# An antibody Fv against a TfoX N-terminal domain-containing protein

The starting design is an antibody Fv, a pair of heavy and light variable domains, set against a TfoX N-terminal domain-containing protein from Alphaproteobacteria. Every structure and binding effect here is a model's prediction, presumably a fair guess but never a measurement.

Target sequence: MSDLMETVLIERTRELIPDDNVEQKKMFGSTCFMVNGNMLICASKRGLMARVGKDQEAEALSKPHATPCRPAGRPMPGFIRVEPEGIESDKDLKSWVDLARNYVCALPPKQAKPRKSKSGKARP

Starting design: VH: EVQLVESGGGLVQPGGSLRLSCAASGFTIRRADMNWVRQAPGKGLEWVANIRADDGKTYYVDSVRGRFTISRDNAKNSLYLQMNSLRAEDTAVYYCARDIILEDPWPIAIMLYWGQGTLVTVSS VL: DIQMTQSPSTLSASVGDRVTITCRASQSISNHLAWYQQKPRKAPKLLIYKASSLYSGVPSRFSGSGSGTEFTLTISSLQPDDFATYYCQQSYSNSYTFGGGTKVEIK

Structure prediction before any mutation:
Amino acid sequence: MSDLMETVLIERTRELIPDDNVEQKKMFGSTCFMVNGNMLICASKRGLMARVGKDQEAEALSKPHATPCRPAGRPMPGFIRVEPEGIESDKDLKSWVDLARNYVCALPPKQAKPRKSKSGKARP
Amino acid sequence: EVQLVESGGGLVQPGGSLRLSCAASGFTIRRADMNWVRQAPGKGLEWVANIRADDGKTYYVDSVRGRFTISRDNAKNSLYLQMNSLRAEDTAVYYCARDIILEDPWPIAIMLYWGQGTLVTVSS
Amino acid sequence: DIQMTQSPSTLSASVGDRVTITCRASQSISNHLAWYQQKPRKAPKLLIYKASSLYSGVPSRFSGSGSGTEFTLTISSLQPDDFATYYCQQSYSNSYTFGGGTKVEIK
């Protein structure tokens, strides 16, 4: 996926997260959305990584274009990789946001408040 | 699923006023840099005005400065162009367009999404 | 304002031809240059951004090159769907500017 389409995915993902207190952080070549200090979803040129939790993993993997998240070949239980084909529509992207929110919004808030994203939109 | 729909065009006498509207769906207009671009019949494209997402600053082509005002209503998710002291040379199809801001490493604005346009005719 | 001078204003070509359109900026705009295609009674569509990056879904026969003040759009082998008007546009300044356009017509 191009740098422009990655930017579009990030903007689409933000629009579909209903929470007001969402922080964006750039991590590991990705833009990660944090809710109350807990990672919800990361977007990158390779698509989406969704934190759905272990209990929802089987349901998540039954969806098209979903695979286990395996950075450097190591399993990451509760995390799902979604290929760009699986998030082409806003309906499909929203289904992943909702699935991740079912788990992440039930987590205790982290100790530190999320930091505001540093992505710049204004011209200098 | 981003959509932009312009309305409010029509026939108006020189010296008159008209307000154009652009209804946005599929994104939150408060988070977007927005543009008006016009095209006189049989002529090229001319950028008219921009409003920034972050600080709300506005920019205009010189020929409309002091006569046109770009604004948005976040509650209605809509962009407006108030056009006063209209002249024959303002006759054009008016498009609204949304920027996507690419960081590389400096911000680059790209007018990716366009509406269908609305016709303004300024004639006696 | 940054002036964008586009040439030629009109170009006649046959299917299969290589087409080159030039755009010159009155000052350096780095790579803040986009190319648009417009068909009659339609909104412009993005072809190229960042001077040379192809937008998703645009055929690979389209390419852009240049930086600073001199830019080109090339269609390597013109197809029937490519008869349209093409515009360059700078977004380097706070006030955007389009070139005058190039109408590509069937010979």

Numbering runs sequentially along each chain, not by an antibody scheme. Residues marked heavy or light belong to the binder.

The Fv sits mainly on the target's first helix. At one end, light Tyr49 hydrogen-bonds to target Asp3, and light Lys50 forms a salt bridge with it. Light Tyr49, light Tyr55 and heavy Ile110 gather around target Leu4, while heavy Ile100 lies across target Leu4, Thr7 and Val8. Farther along, heavy Phe27, Thr28 and Arg31 meet target Glu15. The heavy chain also reaches target Lys121 and Arg123 in the basic C-terminal tail. This design is the current lead at the outset.

## Along the target's first helix

The first mutant has tryptophan in place of heavy Tyr113, a CDR-H3 residue that only grazes target Val8. When this mutation enters the current lead, predicted binding improves.

Heavy Trp113 rests against target Val8, and heavy Ile100 gains contact with target Glu11, although heavy Arg31 loses a backbone hydrogen bond to target Lys121. The larger indole ring probably covers a nonpolar spot that tyrosine hardly reaches. The mutation is carried forward.

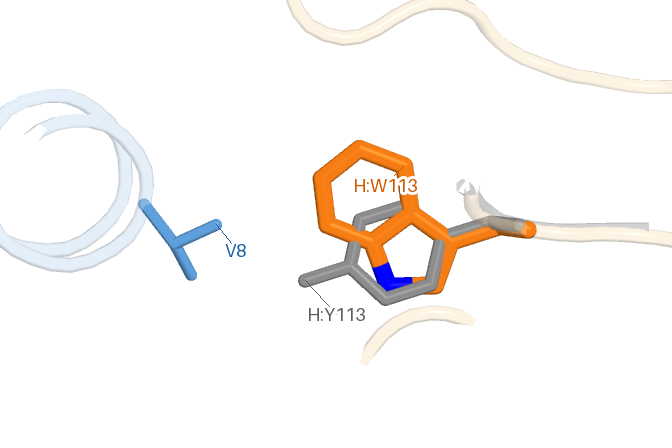
Tryptophan in place of heavy Tyr113 near target Val8, with the old side chain gray, the new one orange and the target blue. Dashes in these pictures mark polar contacts in a single prediction; only those that persist from model to model count as bonds in the text.

Next come two mutations together: phenylalanine in place of heavy Ile100 in CDR-H3, and leucine in place of light Tyr55 in CDR-L2. The isoleucine touches target Leu4, Thr7, Val8 and Glu11, and the tyrosine lies against target Leu4. What this mutant does to modelled binding, relative to the current lead, is reduce it sharply.

The model cannot place the mutant reliably, so there are no new contacts to read. A rigid ring may crowd the helix, or leucine may leave target Leu4 less covered, but the two effects cannot be separated. Neither mutation is kept.

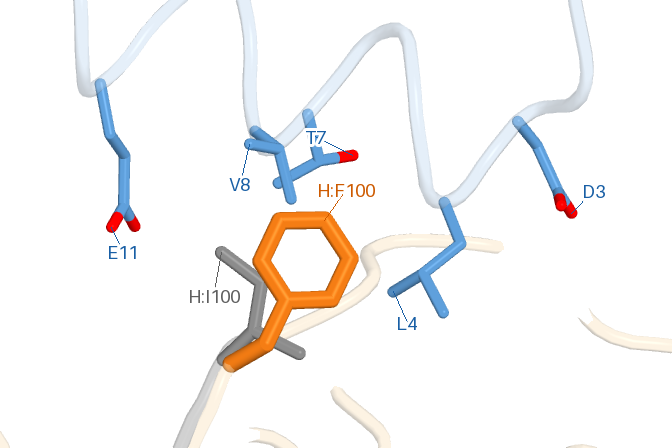
Phenylalanine in place of heavy Ile100, laid onto the earlier design's pose, with target Asp3, Leu4, Thr7, Val8 and Glu11.

In CDR-H1, histidine goes in place of heavy Arg31, which forms a salt bridge with target Glu15 but also lies against the like-charged target Arg14. Against the current lead, this mutation is predicted to leave the Fv a poorer binder.

Heavy His31 hydrogen-bonds to target Glu15 and no longer contacts target Arg14. Histidine is shorter and mostly neutral, so losing the salt bridge and the packing likely costs more than relief from repulsion returns. Arginine stays.

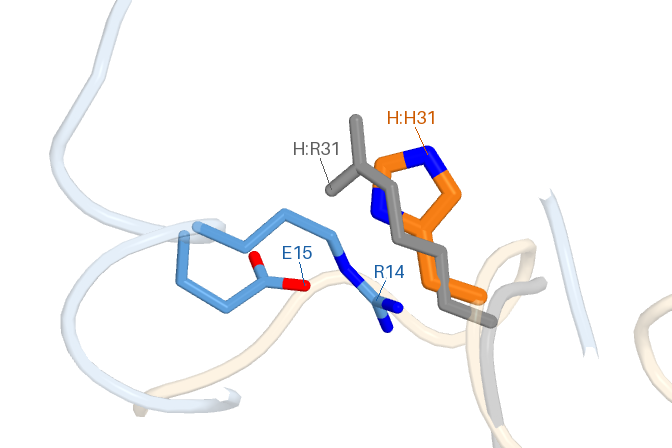
Histidine in place of heavy Arg31, with target Arg14 and Glu15.

## CDR-H3 and the target's tail

Another mutant carries glutamate in place of heavy Asp99, which makes only glancing contact with target Arg123. For this mutation, the model expects binding to fall steeply.

No dependable arrangement of the complex emerges. The charge is unchanged, and the faint original contact does not explain so large a loss. One possibility is that the shorter aspartate helps hold CDR-H3 in shape. The current lead is unchanged.

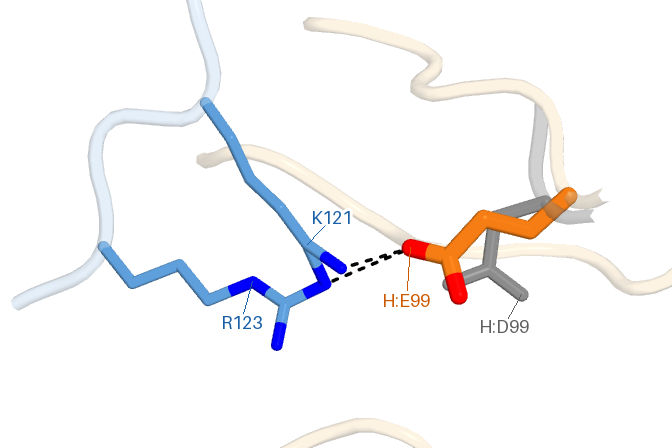
Glutamate in place of heavy Asp99, with target Lys121 and Arg123.

Farther along the loop, proline goes in place of heavy Trp106, which has no consistent contact with the target. Predicted affinity for this mutant goes up.

Heavy Pro106 settles against target Pro124, and heavy Leu102 picks up contact with target Leu4. Proline restricts the backbone, so it may favor a loop shape that presents its neighbors better to the helix. This mutant becomes the current lead, carrying heavy Pro106 and Trp113.

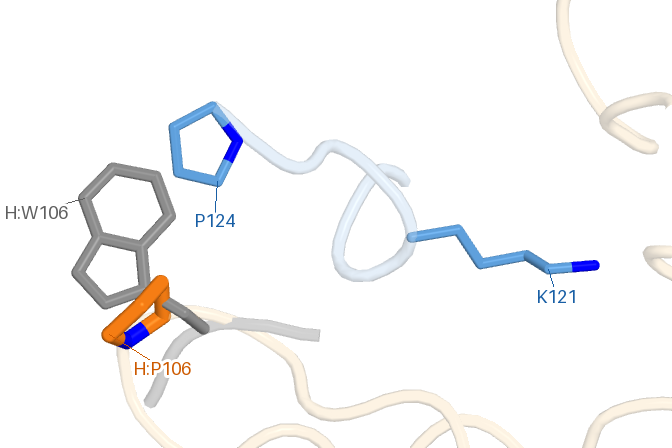
Proline in place of heavy Trp106, with target Lys121 and Pro124.

## Charged residues of the helix and tail

In the framework, lysine goes in place of light Tyr49, which hydrogen-bonds to target Asp3 and leans on target Leu4. When lysine is introduced into the current lead, computed binding declines severely.

The model finds no trustworthy placement for this mutant. A positive charge near an aspartate looks attractive, but a flexible lysine probably cannot replace a ring that both covers the leucine and positions a hydroxyl. Tyrosine is retained.

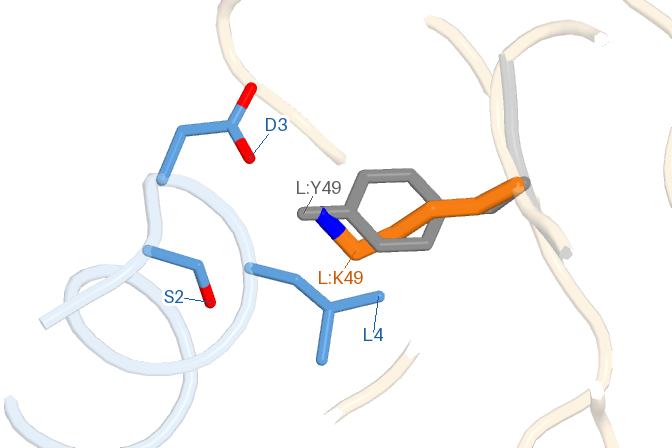
Lysine in place of light Tyr49, laid onto the earlier design's pose, with target Ser2, Asp3 and Leu4.

The next mutant has leucine in place of heavy Phe27, a CDR-H1 residue lying against target Glu15. Its predicted effect, relative to the current lead, is to reduce binding greatly.

Heavy Leu27 scarcely reaches target Glu15. Elsewhere, heavy Ile100 loses contact with target Glu11, and heavy Pro107 with target Arg123. The broad phenyl ring may help seat the heavy chain in a way that a smaller, branched side chain cannot. The mutation is dropped.

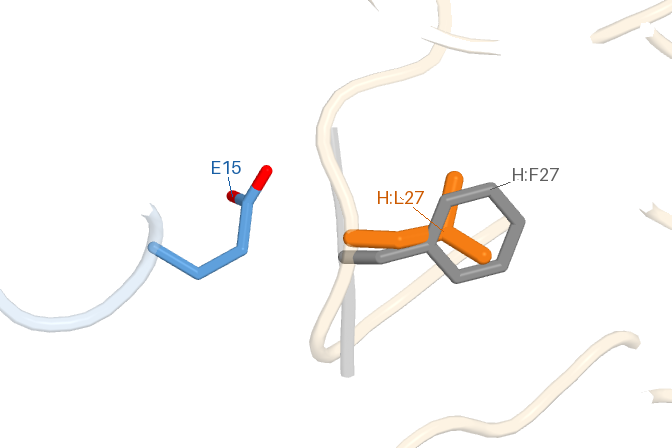
Leucine in place of heavy Phe27, with target Glu15.

In CDR-H2, asparagine goes in place of heavy Arg52, which touches target Arg123 despite their shared positive charge. Compared with the current lead, the mutant is predicted to be a poorer binder.

Heavy Asn52 makes no lasting target contact, and target Arg123 also loses its salt bridge with heavy Asp33 and its packing with heavy Pro107. Arginines can stack when a nearby acid offsets their charge, so the apparent clash may belong to a favorable cluster. Arginine remains.

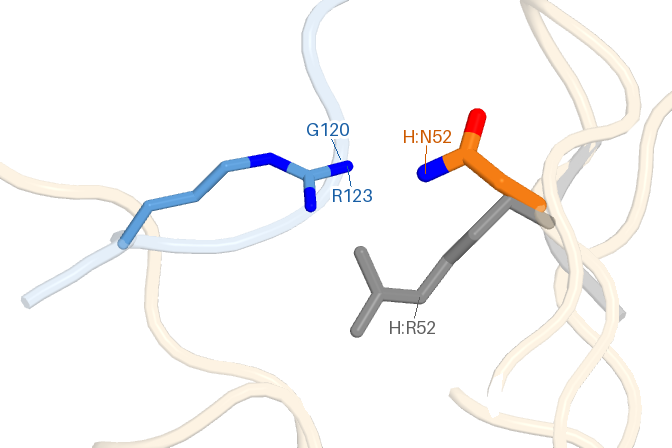
Asparagine in place of heavy Arg52, with target Gly120 and Arg123.

A double mutant in CDR-H3 has glutamate in place of heavy Arg98 and isoleucine in place of heavy Pro106. The arginine forms a salt bridge with target Glu11, and the proline touches target Pro124. For this pair, the model expects binding to fall a long way.

The Fv docks differently, with heavy Glu98 pairing with target Arg123 and heavy Ile106 lying against target Phe28 and Met76. Reversing the charge facing target Glu11 plausibly disfavors the original seating, though losing proline may also matter. New contacts alone do not make a better interface, and both mutations are discarded.

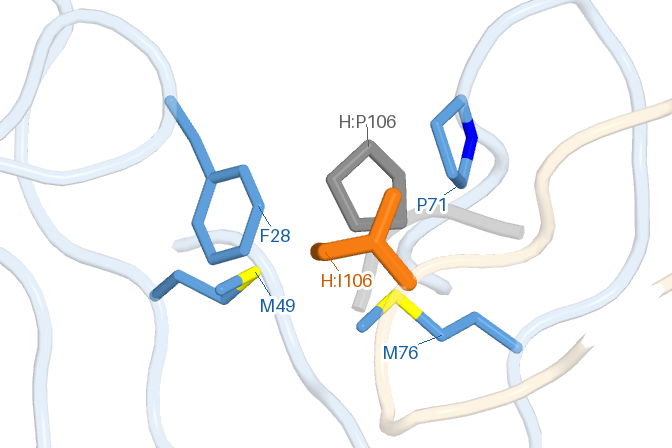
Isoleucine in place of heavy Pro106, with the old binder laid onto the new pose near target Phe28, Met49, Pro71 and Met76.

Back in CDR-H1, lysine goes in place of heavy Phe27, whose ring rests on target Glu15. Predicted affinity for this mutant goes down sharply.

Heavy Lys27 still lies against target Glu15 but forms no salt bridge, and heavy Thr28 trades a hydrogen bond to that glutamate for simple packing. Taken with the leucine result, this suggests that the ring's shape matters more here than hydrophobicity alone or an opposite charge. Phenylalanine stays.

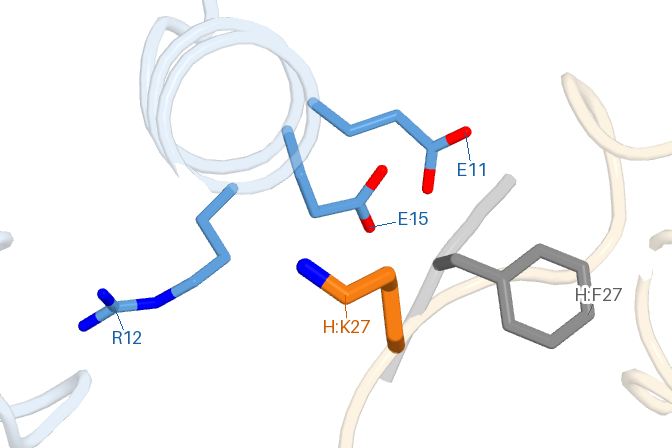
Lysine in place of heavy Phe27, with target Glu11, Arg12 and Glu15.

## The helix face and its surroundings

The next pair is asparagine in place of heavy Ile100 and glutamate in place of light Ser56. The isoleucine spans target Leu4, Thr7, Val8 and Glu11, while the serine, in CDR-L2, touches target Met5. When both enter the current lead, modelled binding declines steeply.

The Fv shifts to another pose, in which neither new residue holds a target contact. Polar groups are costly to bury against a largely nonpolar surface, which could count against either mutation. Neither is carried forward.

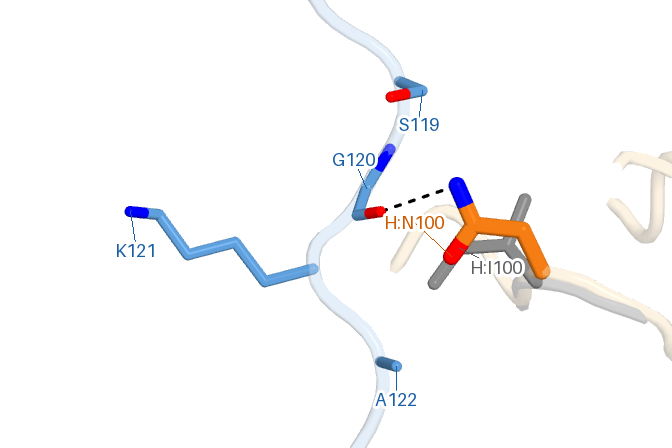
Asparagine in place of heavy Ile100, with the old binder laid onto the new pose near target Ser119, Gly120, Lys121 and Ala122.

Tyrosine in place of heavy Trp113 restores the starting residue where the indole now rests on target Val8. What this reversion does to predicted binding is reduce it far below that of the current lead.

Heavy Tyr113 again only brushes target Val8. Heavy Ile100 lets go of target Glu11, and heavy Pro107 of target Arg123. The helix contacts that arrive with tryptophan leave with it, supporting the idea that the larger ring seats this region. Tryptophan is kept.

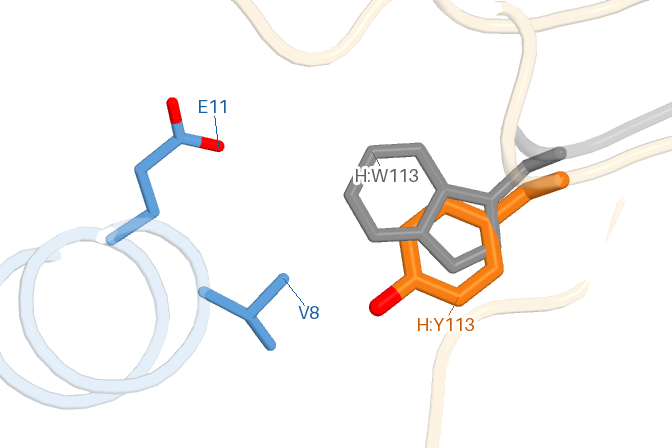
Tyrosine in place of heavy Trp113, with target Val8 and Glu11.

Another mutant combines serine in place of heavy Asp54 in CDR-H2 with threonine in place of heavy Ile101 in CDR-H3. The aspartate just skims target Ala122, and the isoleucine lies against target Lys121 and Arg123. Against the current lead, the pair is predicted to make the Fv a better binder.

Heavy Ser54 has no persistent target contact, and heavy Thr101 lightly touches target Thr7. Elsewhere, heavy Glu103 gains a salt bridge with target Lys26, on a strand, while heavy Pro107 loses contact with target Arg123. The loop may be trading tail contacts for a better hold on the folded domain, but neither mutation can be credited alone. Both join the current lead.

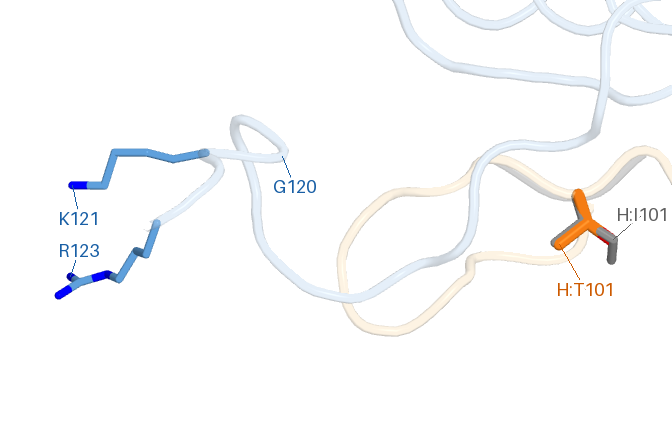
Threonine in place of heavy Ile101, with target Gly120, Lys121 and Arg123.

In CDR-L2, tryptophan goes in place of light Tyr55, which sits against target Leu4. For this mutation, the model expects a large fall in binding.

Light Trp55 touches both target Leu4 and Met5, and heavy Ile110 gains contact with target Leu4. These added contacts do not explain the loss, though the bulkier ring might strain the local fit. The current lead keeps tyrosine.

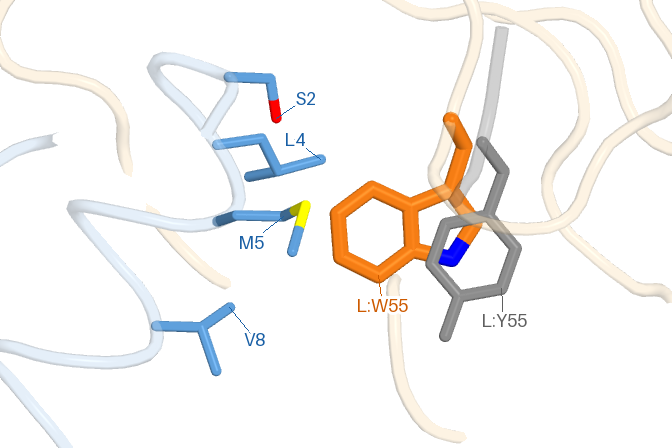
Tryptophan in place of light Tyr55, with target Ser2, Leu4, Met5 and Val8.

Leucine in place of heavy Phe27 comes up again, now alongside heavy Ser54 and Thr101, in a lead whose phenylalanine still rests on target Glu15. Predicted affinity for this mutant goes down.

Once more, heavy Leu27 makes only marginal contact with target Glu15. The penalty is milder than before, but its appearance in both backgrounds suggests that leucine lacks the ring's reach. The mutation is not kept.

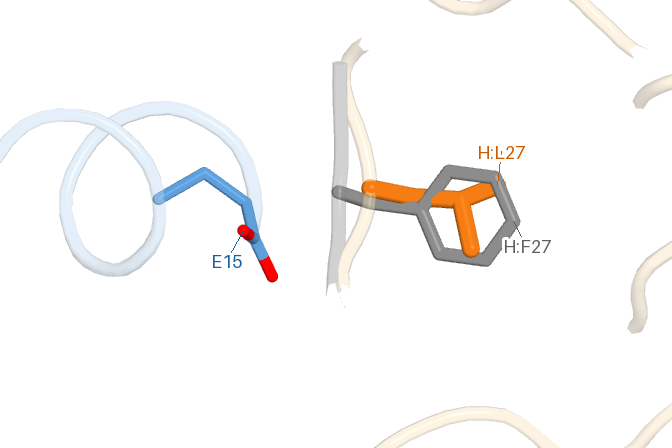
Leucine in place of heavy Phe27, with the old binder laid onto the new pose near target Glu15.

## The interface as a whole

The best design overall has four heavy-chain mutations: serine in place of Asp54, threonine in place of Ile101, proline in place of Trp106 and tryptophan in place of Tyr113. The light chain is unchanged. Its predicted binding is far better than that of the starting design, with moderate confidence in the modelled interface.

Final design: VH: EVQLVESGGGLVQPGGSLRLSCAASGFTIRRADMNWVRQAPGKGLEWVANIRASDGKTYYVDSVRGRFTISRDNAKNSLYLQMNSLRAEDTAVYYCARDITLEDPPPIAIMLWWGQGTLVTVSS VL: DIQMTQSPSTLSASVGDRVTITCRASQSISNHLAWYQQKPRKAPKLLIYKASSLYSGVPSRFSGSGSGTEFTLTISSLQPDDFATYYCQQSYSNSYTFGGGTKVEIK

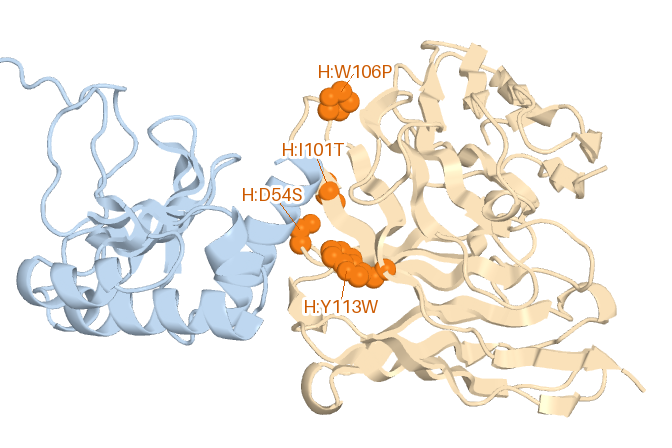
The whole final complex, with the target pale blue, the binder pale orange and the side chains that differ from the start as orange spheres.

The predictions favor a binder that covers the nonpolar face of the target's first helix. Heavy position 113 does better with tryptophan than tyrosine over target Val8, and light positions 49 and 55 do best with tyrosines around target Leu4. Heavy Ile100 and Leu102 supply aliphatic packing, although the former is changed only in double mutants and the latter never.

Around that face, the favored design pairs charges: light Lys50 with target Asp3, heavy Arg98 with target Glu11, heavy Arg31 with target Glu15, and heavy Glu103 with target Lys26. Target Glu15 also takes hydrogen bonds from heavy Thr28 and prefers phenylalanine beside it at heavy position 27. Proline is favored over tryptophan at heavy position 106, as is the small polar pair at heavy 54 and 101. These may act through loop shape, since the target's tail is not among the final design's main contacts.

The predictions argue against replacing heavy Phe27 or light Tyr49 with lysine merely because an acid is near, and against removing heavy Arg31 or Arg52 merely because a like charge is near. They also disfavor shrinking heavy Phe27, lengthening heavy Asp99 and enlarging light Tyr55. Extra bulk is favored where the existing side chain falls short of the helix, while the rings that already meet it are best left in place.